Designing a nanobody against Immunity protein 53 from Pelosinus

The site on Immunity protein 53, from an unclassified Pelosinus, poses a mixed chemical problem: a greasy helical face beside a strand, with lysines, arginines and glutamates set close around it. A binder has to bury oily side chains there without stranding a charge or misplacing one. Everything below about structure and binding comes from computed models; none of it has been measured.

Target sequence: MNVIKLLEEWYISNCEGDWEHDWNVKIQSVDMLGWLISINLVDTRVDGKEFPVYKVERSVDDWVHCKVENSIFNGSGGAGNLEEILIVFITWLVKVDKNFRKKK

Starting nanobody, 124 residues: DVQLVESGGGLVQPGGSLRLSCAYSGSLSRANIMDWYRQAPGKERELVAGIFRLIDTDADSTNYADSVKGRFTISRDSAKNTVYLQMNSLKPEDTAVYYCNAFGVTSSASYDYWGQGTQVTVSS

This is the structural model for those sequences.
Amino acid sequence: MNVIKLLEEWYISNCEGDWEHDWNVKIQSVDMLGWLISINLVDTRVDGKEFPVYKVERSVDDWVHCKVENSIFNGSGGAGNLEEILIVFITWLVKVDKNFRKKK
Amino acid sequence: DVQLVESGGGLVQPGGSLRLSCAYSGSLSRANIMDWYRQAPGKERELVAGIFRLIDTDADSTNYADSVKGRFTISRDSAKNTVYLQMNSLKPEDTAVYYCNAFGVTSSASYDYWGQGTQVTVSS
Repeated sequence: MNVIKLLEEWYISNCEGDWEHDWNVKIQSVDMLGWLISINLVDTRVDGKEFPVYKVERSVDDWVHCKVENSIFNGSGGAGNLEEILIVFITWLVKVDKNFRKKK
Repeated sequence: DVQLVESGGGLVQPGGSLRLSCAYSGSLSRANIMDWYRQAPGKERELVAGIFRLIDTDADSTNYADSVKGRFTISRDSAKNTVYLQMNSLKPEDTAVYYCNAFGVTSSASYDYWGQGTQVTVSS
């Protein structure tokens, strides 16, 4: 199962609870040839879990920054880094939300 | 495919120590999770300790079940392709088969590999 399918499954698993907000997941392209991903963690099983700030700069066009502040995951990166931002989030998510993996 | 081989289990008296090893063959994705689970007879398998890294090769992050915090320490030696579980102040309730697990996800696939397990018995 790939990163997109894992994100979808996690999203569905939270919709069965009290996860009701104006927005839950945003994936946006930005003017400077990059990506911004915002994920609302309020009322999820991972709200309040520690996220190690992730910051990688390999070149001017190849970079990823991920952090959790105010119960929101904020990931940003260069135009080719959308996949990496999602893999960073999903790997952390699978680590800290053991109920998500327990279904086998 | 990755193979996981646990070792270091055995019989130990209460208060004793053991060090479990999980050797893995093959390549793990850069972002990966390595966990120790245990299963006592008649009980469900439970997480004991985990060590993970995100996409780069920076420091690993760790977590522990409440029942083992302060007594067990998970660590990784990437040069030896091995994850360790140092188990101190062992109690009879730590008796179980201990399993190593490796998990990772990529854009195209995920993997979830398990070892065969190693028995730990804490008894006088």

On the target, Ile87, Val88, Ile90, Thr91, Trp92 and Val94 give the helix its largely oily face, with Lys95 and Arg101 nearby and Glu83 and Glu84 at the other end. Tyr54, Val56 and Arg58 lie on the neighboring strand. The starting nanobody meets this surface with all three CDRs. CDR1 and CDR2 supply Ile33, Phe52, Leu54 and Ile55 for packing, Asp35 pairs with the target's basic residues, and CDR3 adds Phe103, Val105 and hydrogen bonds near the target's N-terminus. This design is the first current lead, and each trial applies its swaps to whichever design holds that place.

Trial 1. Applied to the current lead, Ile33→Asn, Asp56→Asn and Ser108→Gln together are predicted to disfavor binding by a large margin. In the lead, CDR1's Ile33 packs against the target's Thr91, Val94 and Lys95. Asp56 in CDR2 uses its backbone to hydrogen-bond Tyr54 and also packs on Val56, while Ser108 in CDR3 only grazes Asn2. With the swaps, the model finds no placement it trusts. Polar Asn in place of oily Ile33 is a plausible contributor, but the three changes can't be separated. The lead stays.

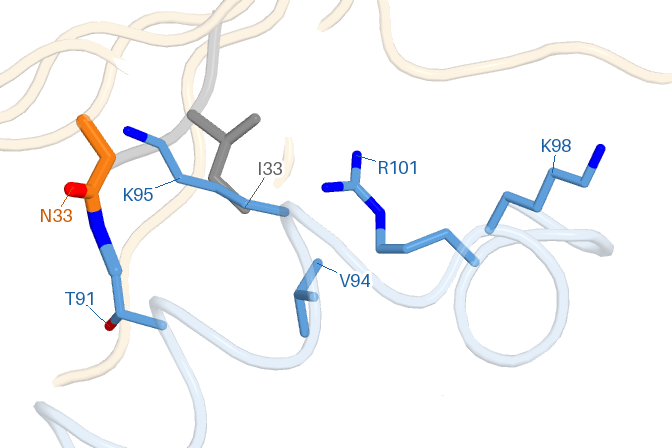
Ile33→Asn, old side chain gray and new one orange, with target residues Thr91, Val94, Lys95, Lys98 and Arg101 in blue. Dashes in these pictures mark polar contacts in a single prediction; the text counts only contacts that most of the models share.

Trial 2. For the Gly50→Ser, Ser108→Asn, Ser110→Asn variant, we'd expect binding to be much weaker than the current lead's. Gly50, in CDR2, sits lightly by the target's Lys95, and Ser108 lies near Asn2. Ser110, in CDR3, does more: it hydrogen-bonds Met1 through its backbone and through its side chain. None of these contacts survives in a dependable model. All three replacements are larger, so crowding may be involved, though no single swap can be blamed. The lead is unchanged.

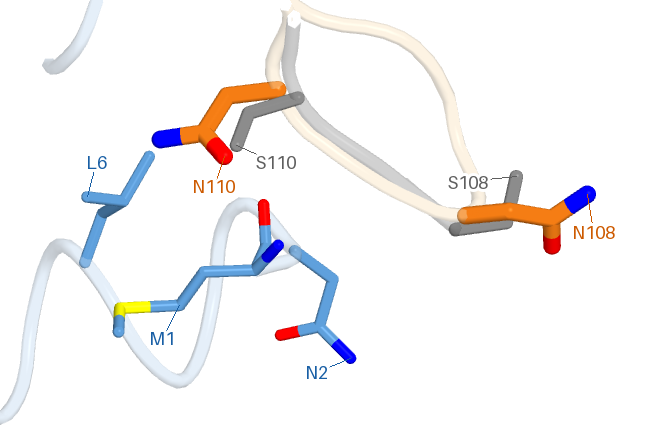
Ser110→Asn and Ser108→Asn, laid onto the earlier design's pose, near target residues Met1, Asn2 and Leu6.

Trial 3. The combination of Ile51→Leu, Phe52→Asp and Ser110→Asp is worth a look, because it is predicted to impair binding severely. Phe52, in CDR2, packs on the target's Trp92 and Lys95; its neighbor Ile51 makes only slight contact with Lys95. Ser110 again holds Met1 by hydrogen bonds. The model loses its footing with the swaps in place. Asp could in principle attract Lys95, but it can't replace an aromatic ring against Trp92, which may be part of the cost. The design isn't carried forward.

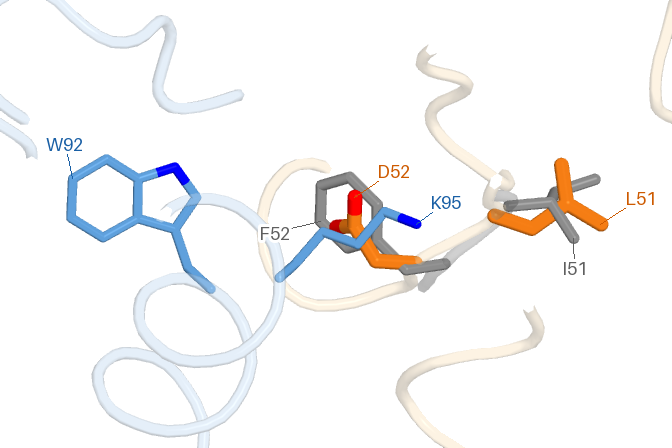
Phe52→Asp and Ile51→Leu, laid onto the earlier design's pose, beside target residues Trp92 and Lys95.

Trial 4. Applied to the current lead, Ile33→Glu, Gly50→Asp and Ala109→Ile are predicted to disfavor binding strongly. Ile33 gives up its packing on the target's Thr91, Val94 and Lys95, and Gly50 its light touch on Lys95. Ala109, in CDR3, starts with only marginal contact to Met1 and Asn2. Although the two new acids would face a basic neighborhood, no reliable pose emerges. The likely lesson is that charge attraction doesn't make up for a lost oily contact, but the trial doesn't isolate it. The lead holds.

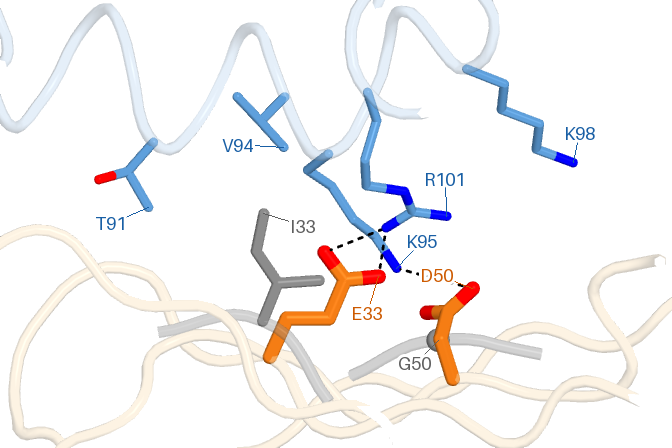
Ile33→Glu and Gly50→Asp, with target residues Thr91, Val94, Lys95, Lys98 and Arg101.

Trial 5. For the variant pairing Ile33→Glu with Asp56→Tyr, we'd expect binding to be far weaker than the current lead's. Position 33 again trades its packing on the target's Thr91, Val94 and Lys95 for a charged side chain. At position 56, a small acid whose backbone bonds Tyr54 and which packs on Val56 becomes a bulky, uncharged aromatic. The model can't settle the complex. Either change could be responsible, and the lead remains in place.

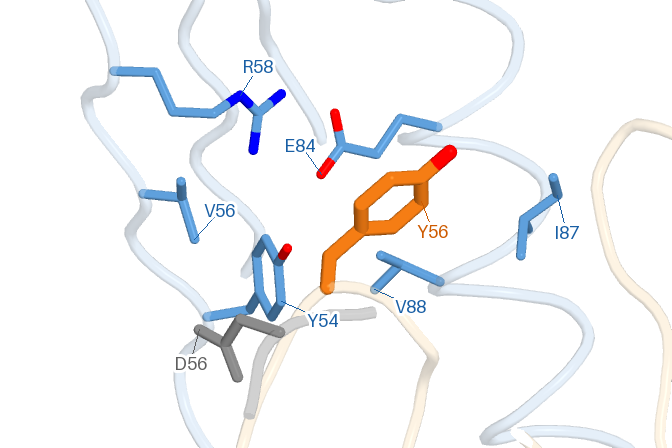
Asp56→Tyr, laid onto the earlier design's pose, among target residues Tyr54, Val56, Arg58, Glu84, Ile87 and Val88.

Trial 6. Gly50→Asn with Val105→Lys is worth a look, because it is predicted to impair binding to the target heavily. Val105, in CDR3, packs into an oily patch made by the target's Val3, Leu6 and Ile90, while Gly50 just reaches Lys95. Neither contact can be traced in a trustworthy pose afterward. A charged Lys is a poor match for that patch, which probably matters, though the Gly50 swap travels with it. The lead is kept.

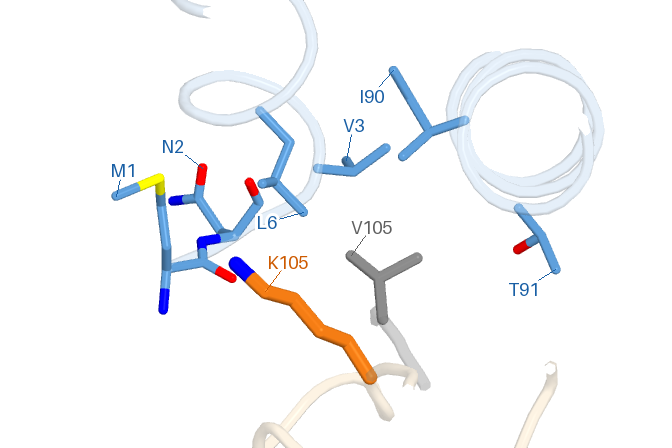
Val105→Lys, laid onto the earlier design's pose, near target residues Met1, Asn2, Val3, Leu6, Ile90 and Thr91.

Trial 7. Applied to the current lead, Leu54→Phe and Ala109→Ser are predicted to favor binding by a large margin. Leu54, in CDR2, already packs on the target's Phe51, Tyr54, Val88, Thr91 and Trp92; Phe54 keeps all five and adds Pro52. Position 109 still only skims Met1 and Asn2, and Asp56 loses its packing on Val56. A larger aromatic side chain suits this oily, ring-rich pocket, which probably accounts for some of the gain, though the two swaps weren't tested apart. This design becomes the current lead.

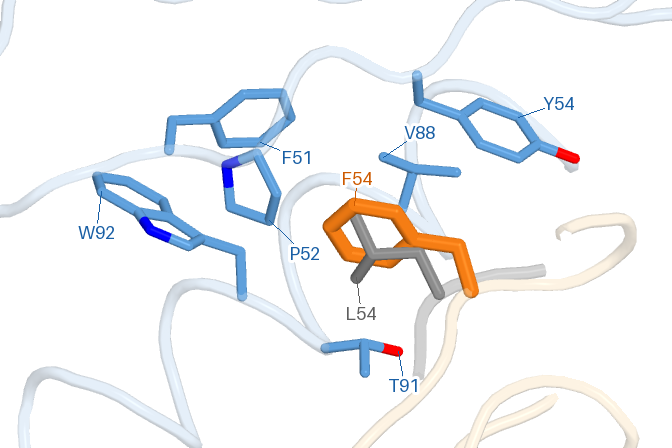
Leu54→Phe among target residues Phe51, Pro52, Tyr54, Val88, Thr91 and Trp92.

Trial 8. For the Ile33→Val, Arg53→Met, Ile55→Val variant, we'd expect binding to be stronger than the current lead's. The direct contacts mostly shrink. Val33 keeps only Lys95, Met53 loses a faint touch on Thr91, and Val55 drops Ile55's packing on the target's Glu84 and Ile87. Asp35 no longer pairs with Lys95, and Phe54 leaves Phe51 and Thr91. In return, the binder's Arg30 forms a salt bridge with Glu84, despite sitting near the like-charged Arg58. That new pairing may help, but the contacts don't fully explain the improvement. The three swaps enter the lead together.

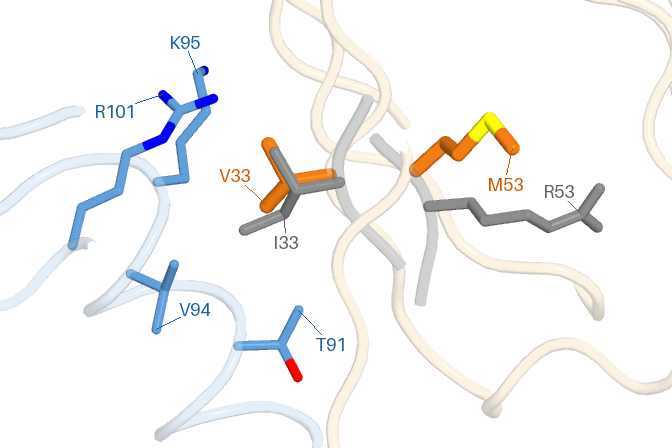
Ile33→Val and Arg53→Met, with target residues Thr91, Val94, Lys95 and Arg101.

Trial 9. Ala59→Phe with Asp112→Glu is worth a look, because it is predicted to impair binding drastically. Ala59, at the edge of CDR2, lies lightly against the target's Pro52 and Val53; Asp112, in CDR3, has no steady partner. After the swaps the model offers no pose worth trusting. Phe is much bigger than Ala, so a clash at position 59 is a reasonable suspicion, but not an isolated result. The lead stands.

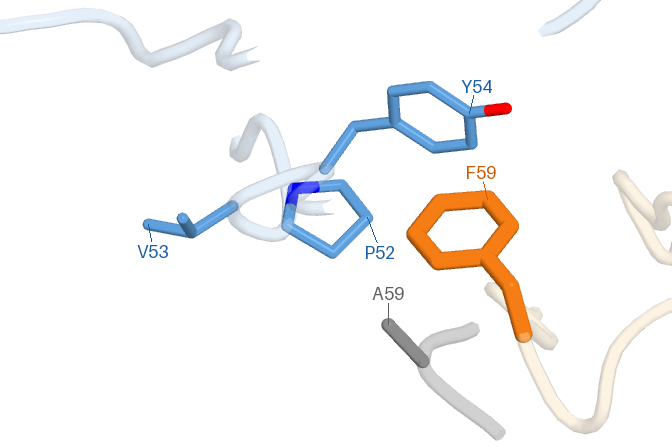
Ala59→Phe beside target residues Pro52, Val53 and Tyr54.

Trial 10. Applied to the current lead, Phe52→Gln and Ala59→Val are predicted to disfavor binding by a wide margin. Phe52 packs on the target's Pro52, Thr91, Trp92 and Lys95; Gln52 keeps only Thr91 and Lys95. Val59 loses the light contact Ala59 had. Elsewhere, Ala31 leaves Val88, Phe54 leaves Pro52, and Ser61 loses its hydrogen bond to Glu50. New contacts from Phe103 and Asp112 to Arg101 don't offset this. Losing the aromatic ring by Trp92 is a likely factor, with Val59 a possible second. The lead is retained.

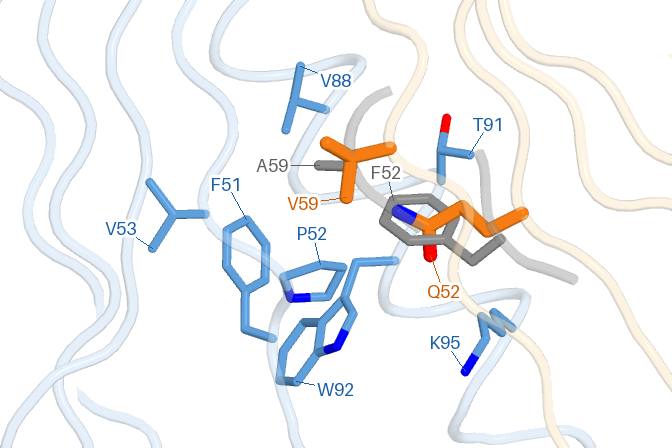
Phe52→Gln and Ala59→Val, with target residues Phe51, Pro52, Val53, Val88, Thr91, Trp92 and Lys95.

Trial 11. For the Phe103→Leu, Ser109→Val variant, we'd expect binding to be much weaker than the current lead's. The contacts alone wouldn't suggest it. CDR3's Phe103 packs on the target's Val94, and Leu103 keeps that while adding Arg101. Position 109 still hovers by Met1 and Asn2. The only listed loss is Ala31's packing on Val88, which seems too small to explain so large a drop. The cause stays open, and the lead doesn't change.

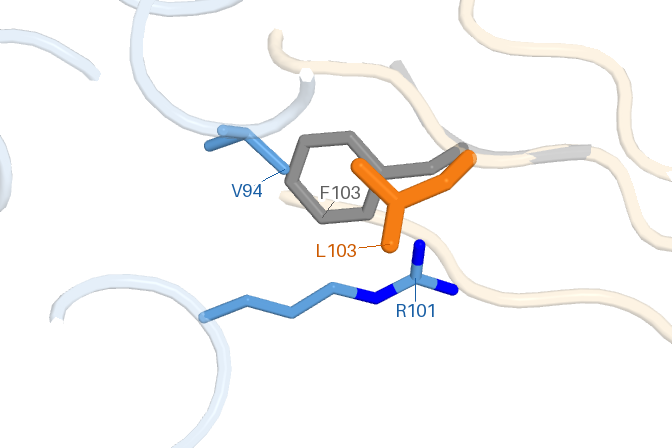
Phe103→Leu near target residues Val94 and Arg101.

Trial 12. Val33→Ile with Asp56→Glu is worth a look, because it is predicted to improve binding to the target. Ile33 regains packing on Thr91 and Val94 while keeping Lys95. Glu56 preserves Asp56's salt bridge with the target's Arg58 and adds packing on Val56, though it still sits near the like-charged Glu84. Slightly longer side chains appear to reach more surface at both positions; which one matters more can't be told. Both swaps join the lead.

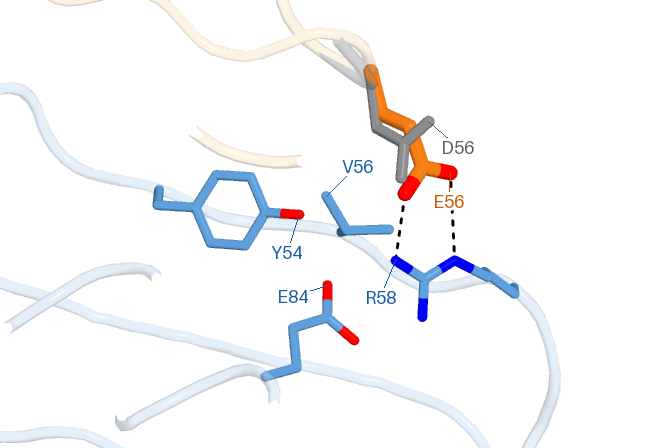
Asp56→Glu among target residues Tyr54, Val56, Arg58 and Glu84.

Trial 13. Applied to the current lead, Asn101→Tyr and Ser108→Arg are predicted to be binding-neutral. Position 101, in CDR3, has no steady target contact in the lead, and Tyr101 gains none. Arg108 merely brushes Asn2, as Ser108 does. Asp35 picks up a salt bridge with the target's Lys95, without a visible benefit overall. Swaps at positions that carry little contact would be expected to change little. The lead isn't replaced.

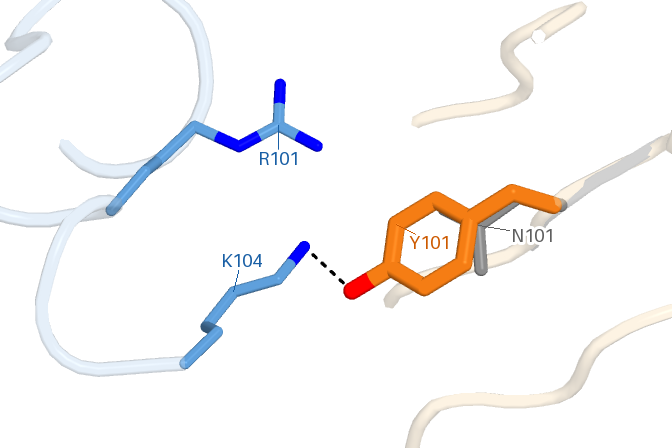
Asn101→Tyr, with target residues Arg101 and Lys104.

Trial 14. For the variant carrying Phe103→Gly, Thr106→Arg and Ser107→Asn, we'd expect binding to be far weaker than the current lead's. All three positions lie in CDR3. Phe103's packing on the target's Val94 shrinks to a faint touch on Thr91. Thr106 loses slight contacts with Asn2, Val3 and Ile87, and Ser107 its packing on Glu83. The binder also settles in a different pose. Removing the Phe103 side chain may loosen this loop's hold, but the three effects are entangled. The lead carries on.

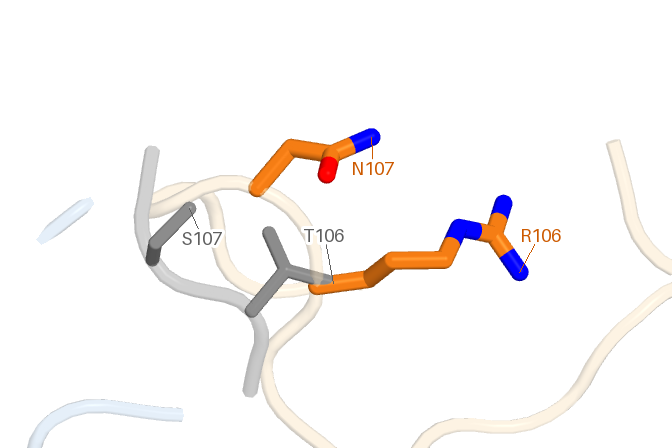
Ser107→Asn and Thr106→Arg, with the old binder laid onto the new pose; no target residue is close enough to be drawn.

Trial 15. Asp35→Trp with Ser107→Ile is worth a look, because it is predicted to impair binding badly. Asp35, in CDR1, forms a salt bridge with the target's Arg101. Trp35 instead packs on Lys95 and Arg101, and Ile107 packs on Glu83 much as Ser107 did. More surface is touched, but a negative charge facing basic residues is gone, which may explain part of the loss. Ile107 could contribute too. The lead is untouched.

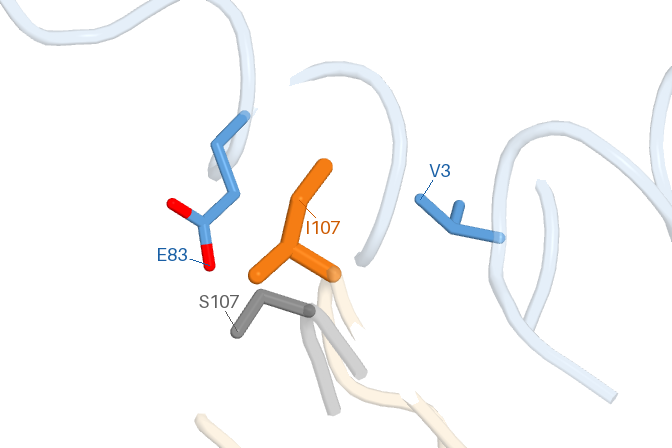
Ser107→Ile near target residues Val3 and Glu83.

Trial 16. Applied to the current lead, Phe52→Ala and Asp112→Trp are predicted to disfavor binding by a large margin. Ala52 keeps only Lys95, giving up the target's Pro52, Thr91 and Trp92. Trp112 packs on Lys104, which Asp112 barely reached. Leu47, Phe54 and Ser61 gain contacts with Arg101, Thr91 and Lys95 respectively, while Ala31 loses Val88 and Phe54 loses Pro52. The missing bulk at position 52 is a likely cause, though Trp112 can't be excluded. The lead keeps its place.

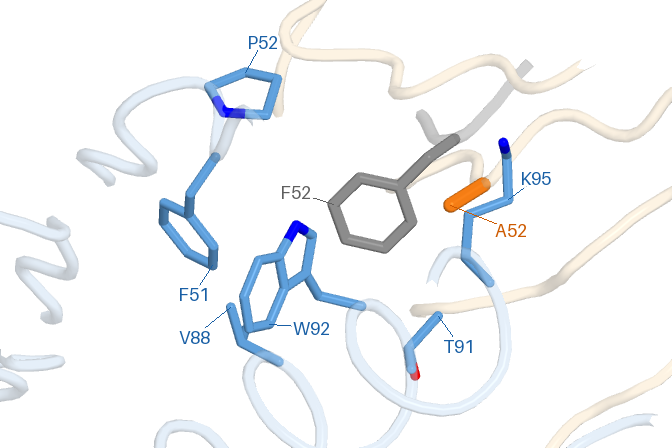
Phe52→Ala, with target residues Phe51, Pro52, Val88, Thr91, Trp92 and Lys95.

The best design overall is therefore the lead set in trial 12. It differs from the start by Arg53→Met, Leu54→Phe, Ile55→Val, Asp56→Glu and Ala109→Ser, with Ile33 restored, and is predicted to bind far better than the start.

Best design: DVQLVESGGGLVQPGGSLRLSCAYSGSLSRANIMDWYRQAPGKERELVAGIFMFVETDADSTNYADSVKGRFTISRDSAKNTVYLQMNSLKPEDTAVYYCNAFGVTSSSSYDYWGQGTQVTVSS

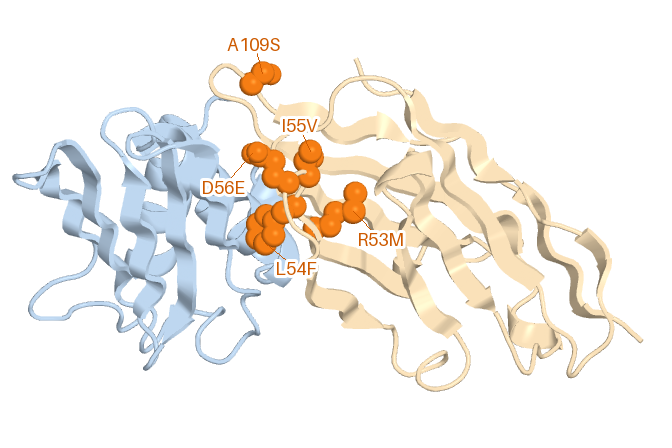
The whole complex, target pale blue and binder pale orange, with the side chains that differ from the start as orange spheres.

What this target wants, as far as the predictions show, is an oily, partly aromatic center framed by well-placed charge. They favor Phe at positions 52 and 54, against the target's Pro52, Tyr54, Val88 and Trp92. Asp, Gln and Ala at 52 all appear in much weaker variants, each with other swaps. Position 33 favors a branched oily side chain: Ile or Val appears in every lead, while Asn and Glu appear only in failures. Val105 suits the patch around Val3 and Leu6, and Phe103 is best kept, although the reason Leu fails there is unclear.

For charge, the predictions favor an acid at 35, facing Arg101, and one at 56, facing Arg58, with Arg30 pairing with Glu84. Small residues look safest at 50, 59 and 110, where every larger replacement tried came with a large predicted loss, never in isolation. Positions 101 and 108 look more forgiving, since Tyr and Arg there change little together. The habits to avoid are putting polar or charged groups where the helix wants grease, trimming the aromatic side chains, and counting contacts as proof: trials 8 and 11 both ran against what their contacts suggested.